The target is a DUF600 family protein from Microbacterium. The site addressed here combines a short helical segment with neighbouring strands and loops, and the binder is a nanobody (VHH) of 122 residues.

Target sequence: MSSDVTADLIRALIENMKGASDDWETLAMVIDFSGGRFSGTHGYAYAPSGVISAVASRPSAIRPAVNAYIEDHYQPGAALPVAILVQFDRTKGEFEVTFEDSDASRWKVTPANIDEIREKLRPSFA

Starting nanobody: QVQLQESGGGLVQAGGSLRLSCAASGTLDGIRYIGWYRQAPGKEREFVATITNGGSTEYADSVKGRFTISRDNAKNTVYLQMNSLKPEDTAVYYCAVFKKDWDTGILRLAYWGQGTQVTVSS

Residues are numbered sequentially along each chain, without an antibody numbering scheme. All structures and binding outcomes are computational estimates, and none has been measured.

In the starting complex, nanobody residues Y33, F47, T50 and F98 gather around the target's helical P111, whose backbone accepts a hydrogen bond from nanobody Y37. Beside it, target A112 meets the nanobody's F47 and E58. The CDR3 loop also reaches target K18, A54 to A56, V109 and I114. Each mutant is made from, and compared with, the best design so far, called the incumbent. Replacements always refer to the nanobody.

## Mutant 1: F98H

With F98H, predicted binding is essentially unchanged, and the starting design remains the incumbent. F98, in CDR3, lies against target P111 and I114. The smaller, more polar histidine ring keeps the proline contact but loses I114, while nanobody E58 gains packing and a hydrogen bond with target T110. The gain may offset the loss.

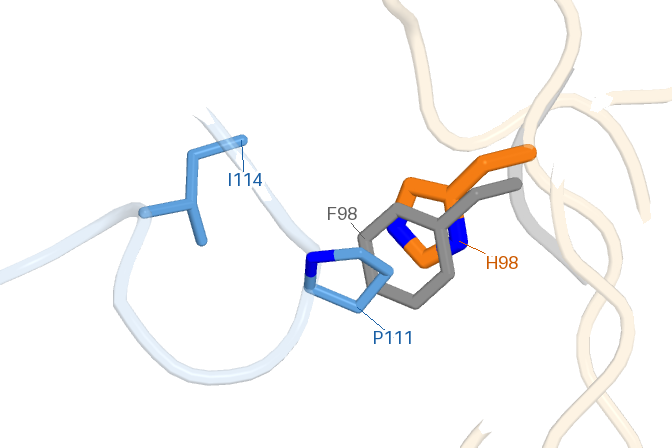
F98H beside target P111 and I114, with the old side chain in gray, the new one in orange and target residues in blue. Throughout, dashed lines are the polar contacts of just the one model drawn; a bond that most other predictions lack is treated as absent in the text.

## Mutant 2: T50E/L107Y

Predicted affinity falls sharply with T50E/L107Y. In the incumbent, T50 of CDR2 touches target P111 and L107 of CDR3 touches target V109, whereas the mutant cannot be placed reliably. A charge beside the proline or a hydroxyl beside the valine could be costly to bury, but the two effects are not separated.

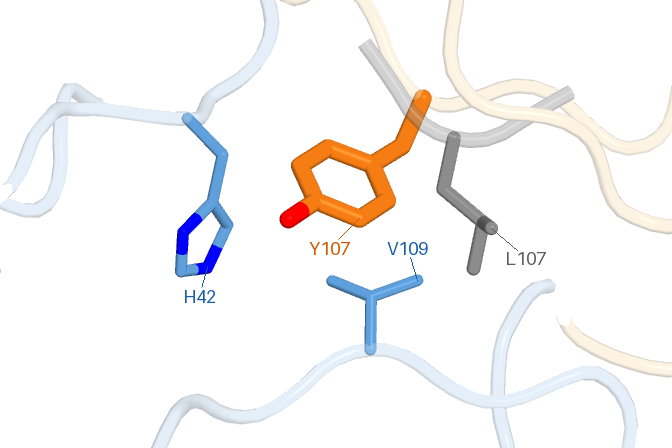
L107Y shown with target H42 and V109.

## Mutant 3: F98S

The F98S mutant is predicted to bind more weakly. Serine replaces the ring that covers target P111 and I114, and no dependable bound arrangement emerges. Since histidine is tolerated here, the loss of a broad, flat packing surface is a likelier cause than polarity alone.

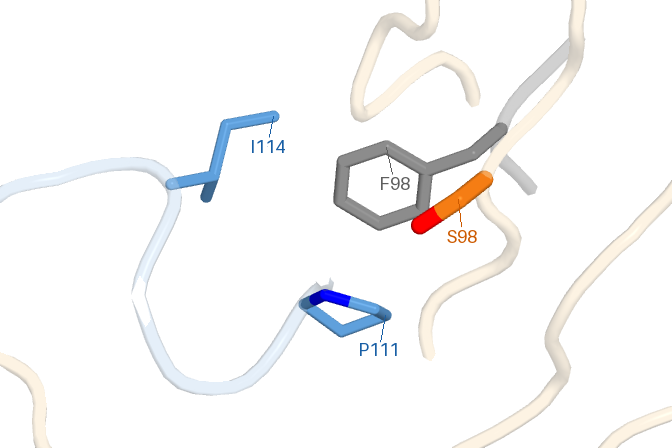
F98S next to target P111 and I114.

## Mutant 4: E58D/F98S

E58D/F98S is less likely to bind, by the model. It shortens the CDR2 side chain that rests on target A112 and removes the ring from target P111 and I114, leaving the new contacts uncertain. F98S alone gives a similar setback, so aspartate shows no sign of compensating.

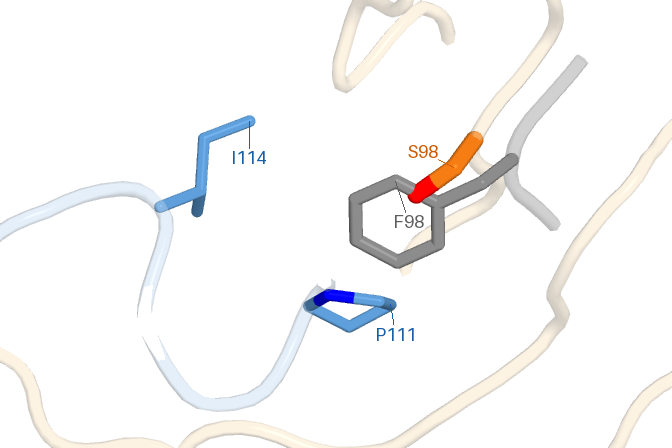
The F98S replacement of this pair, with target P111 and I114.

## Mutant 5: Y33M/F98V

For Y33M/F98V, predicted binding is much weaker. Y33 of CDR1 and F98 both present aromatic rings to target P111, and without them the nanobody has no well-defined position. Aromatic faces pack well against proline, a fit that flexible methionine and short valine may fail to reproduce, though their separate shares are unknown.

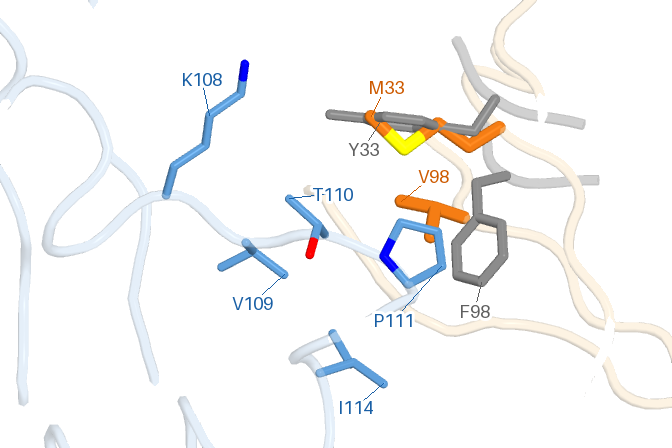
Y33M/F98V alongside target K108 to P111 and I114.

## Mutant 6: D103W/I106Y

D103W/I106Y reduces predicted binding. Within the incumbent's CDR3, D103 only grazes target R58, while I106 lies along target A54, V55 and A56. Both new side chains are bulky and may crowd this surface, although the mutant's geometry is too uncertain to show a clash.

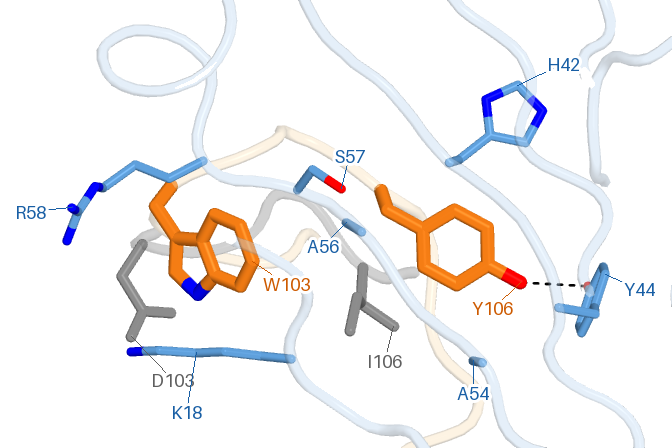
D103W/I106Y with target residues including K18, A54, A56 and R58.

## Mutant 7: Y33H/I106A

Predicted affinity falls with Y33H/I106A. The pair shrinks the ring at target P111 and cuts the side chain over target A54 to A56 down to a methyl group. No trustworthy complex results, and lost nonpolar surface at either patch could be responsible.

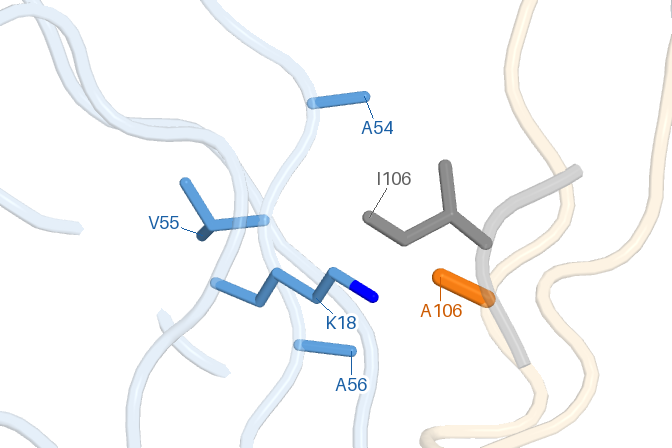
I106A near target K18, A54, V55 and A56.

## Mutant 8: E58D/D103E

E58D/D103E leaves predicted binding about the same and is not carried forward. The shorter D58 only brushes target A112, and E103 loses the faint contact of D103 with target R58. Nanobody R32 also comes near the similarly charged target K108. These small drawbacks have little net effect, suggesting that the exact length of the two acidic side chains is unimportant.

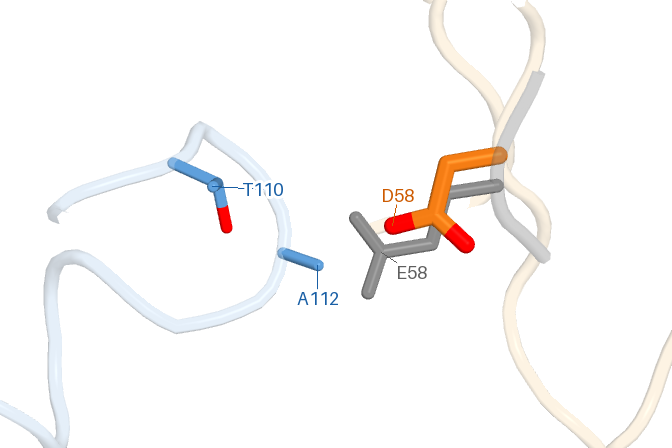
E58D beside target T110 and A112.

## Mutant 9: Y33L

Y33L alone makes the nanobody far less likely to bind, by the model. Tyrosine sits against target P111, while the leucine mutant finds no convincing placement. Hydrophobicity therefore seems insufficient at position 33, where the size and flatness of the ring probably matter.

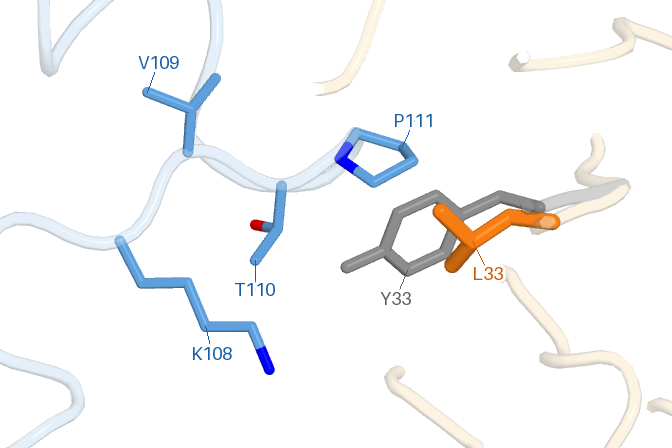
Y33L laid onto the incumbent's pose, with target K108 to P111.

## Mutant 10: I106V

With I106V, predicted binding is weaker. Valine keeps the branching of isoleucine but has one carbon fewer to offer target A54, V55 and A56. Its contacts cannot be assigned with confidence, but sensitivity to so small a change suggests a close fit, consistent with the earlier pairs containing alanine or tyrosine here.

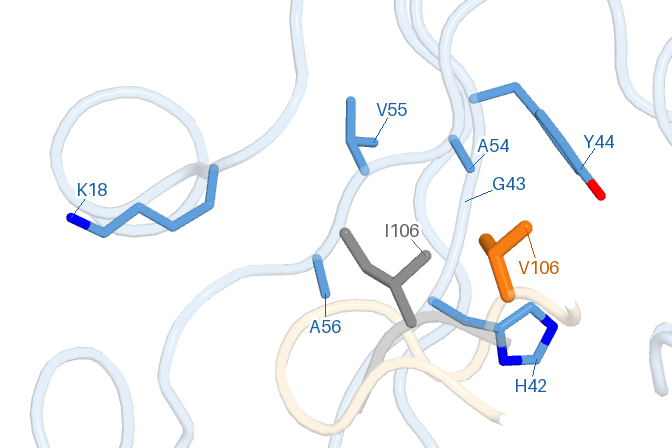
I106V superimposed on the incumbent's pose, with target residues including K18 and A54 to A56.

## Mutant 11: Y33K/F98N

Predicted binding is greatly reduced by Y33K/F98N. The rings flanking target P111 give way to a charged chain and a small amide, and the binding mode becomes unresolved. Neither is an obvious partner for a nonpolar proline, and the result agrees with the single replacements that remove either ring.

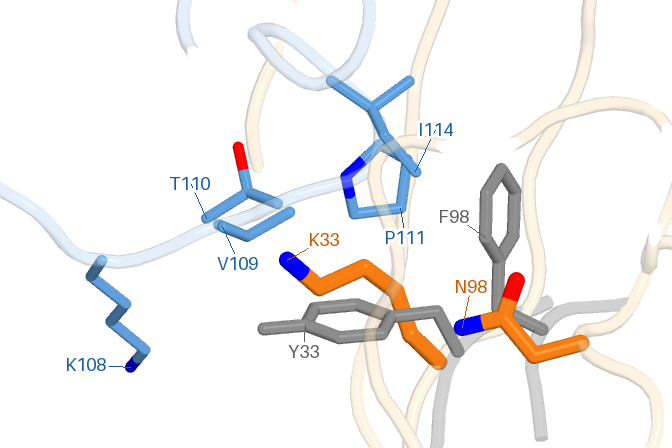
Y33K/F98N laid onto the incumbent's pose, near target K108 to P111 and I114.

## Mutant 12: K100I

K100I lowers predicted affinity. K100, in CDR3, has no persistent target contact in the incumbent, and the mutant yields no reliable complex, so the contacts do not explain the result. An effect on loop shape is one possibility.

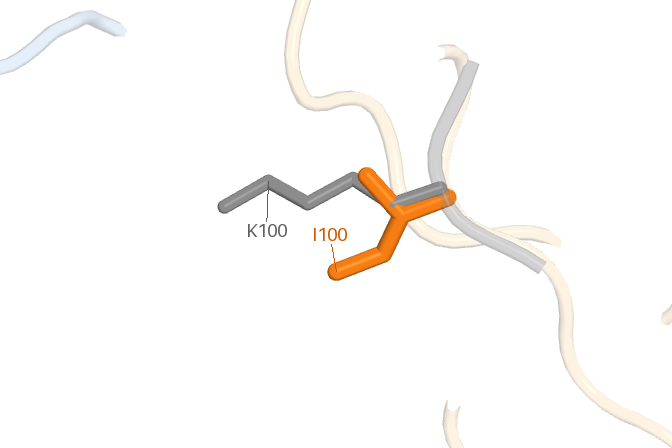
K100I, with no target residue close enough to be drawn.

## Mutant 13: Y33V/F98L

The Y33V/F98L mutant is predicted to bind much more weakly. Branched aliphatic groups take the place of the rings at target P111 and I114, and the nanobody's position is again uncertain. As with Y33M/F98V, nonpolar character appears to be a poor substitute for aromatic shape.

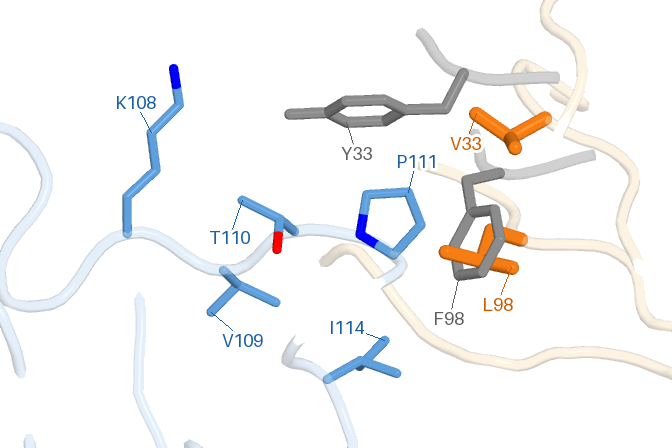
Y33V/F98L with target K108 to P111 and I114.

## Mutant 14: Y33W/D103E

Predicted affinity holds roughly level with Y33W/D103E, so the starting design is still the incumbent. W33 preserves the packing against target P111, and E103 makes no lasting contact where D103 skims target R58. Target V109 now meets nanobody F98 instead of L107. Set against Y33L, this suggests that position 33 can change provided it keeps a large aromatic face.

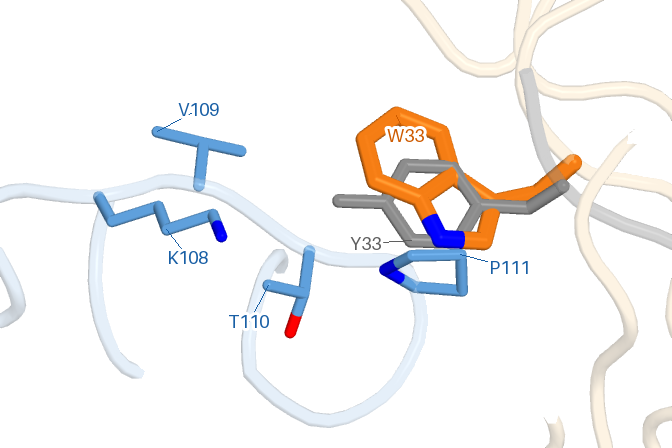
Y33W beside target K108, V109, T110 and P111.

## Mutant 15: L107F

With L107F, predicted affinity rises sharply, and this mutant becomes the incumbent. Phenylalanine contacts target V109 as leucine does, but its broader surface may cover the valine more fully. The backbone of nanobody D103 also gains a hydrogen bond to target R58, suggesting that CDR3 settles better as a whole. A ring evidently fits at position 107, so the T50E/L107Y result probably reflects the glutamate, the tyrosine hydroxyl or both.

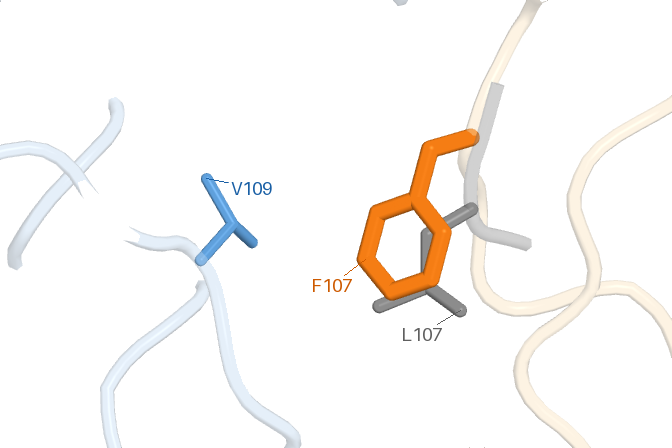
L107F next to target V109.

## Mutant 16: F98W/W102S

Adding F98W/W102S improves predicted binding, and both replacements join L107F in the new incumbent. W98 keeps the contacts with target P111 and I114 using a larger ring system. Nanobody E58 gains packing and a hydrogen bond with target T110, while nanobody Y37 loses its bond to the P111 backbone. Position 102 in CDR3 has no stable target contact before or after. Better packing by W98 is plausible, but serine could act through the loop's conformation, and neither replacement is tested alone.

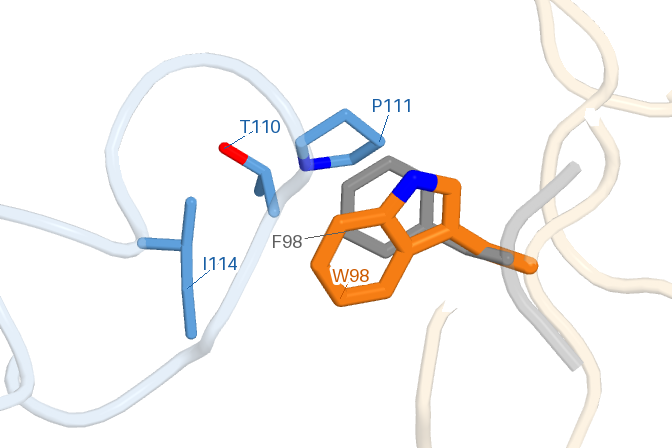
F98W with target T110, P111 and I114.

## Mutant 17: D101Y/T104F

Predicted binding is far weaker with D101Y/T104F, and the incumbent stands. In its CDR3, D101 makes no sustained contact with the target, while T104 rests against target K18. The mutant cannot be positioned with any certainty. Phenylalanine may be too large beside the lysine, or losing the aspartate may disturb the loop.

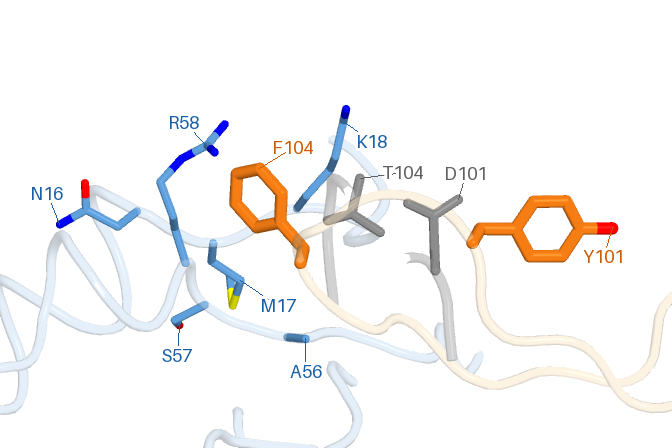
D101Y/T104F near target N16 to K18 and A56 to R58.

## The resulting design and what the target favours

The best design is L107F/F98W/W102S, which is predicted to bind much more tightly than the starting nanobody. Its interface is modelled with moderate confidence.

Final nanobody: QVQLQESGGGLVQAGGSLRLSCAASGTLDGIRYIGWYRQAPGKEREFVATITNGGSTEYADSVKGRFTISRDNAKNTVYLQMNSLKPEDTAVYYCAVWKKDSDTGIFRLAYWGQGTQVTVSS

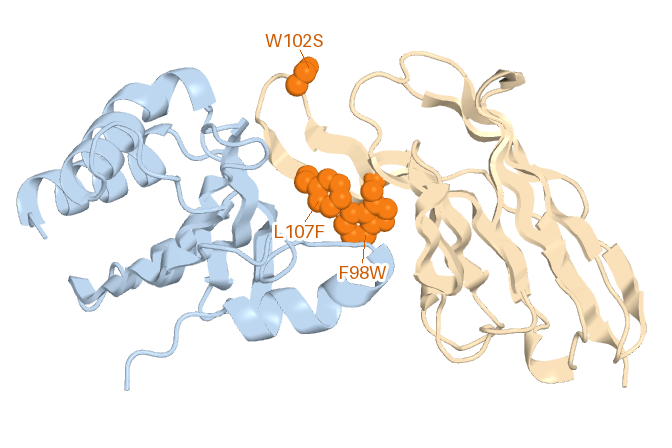
The whole final complex, with the target in pale blue, the nanobody in pale orange and the side chains that differ from the start as orange spheres.

The predictions favour an aromatic enclosure for target P111, formed by nanobody Y33, F47 and W98 together with the small T50. Position 33 appears to need a large ring, tyrosine or tryptophan. Position 98 accepts phenylalanine or histidine, and carries tryptophan in the best design, where it also reaches target I114. At position 107, phenylalanine against target V109 gives the clearest predicted gain from a single replacement.

Elsewhere, the predictions favour keeping isoleucine at 106, against target K18, A54 and V55, and threonine at 104, beside K18. Polar contacts complete the final model: nanobody E58 hydrogen-bonds to target T110, nanobody K100 to the backbone of target T41, and the backbone of nanobody D103 to target R58.

The same calculations argue against aliphatic, charged or small polar side chains at positions 33 and 98, against shortening I106, and against exchanging K100 for isoleucine. Glutamate at 50, tyrosine at 107 and bulky aromatics at 101, 103, 104 or 106 are also suspect, though each is seen only in a pair. Added aromatic surface seems to pay where it meets the target's nonpolar V109, P111 and I114.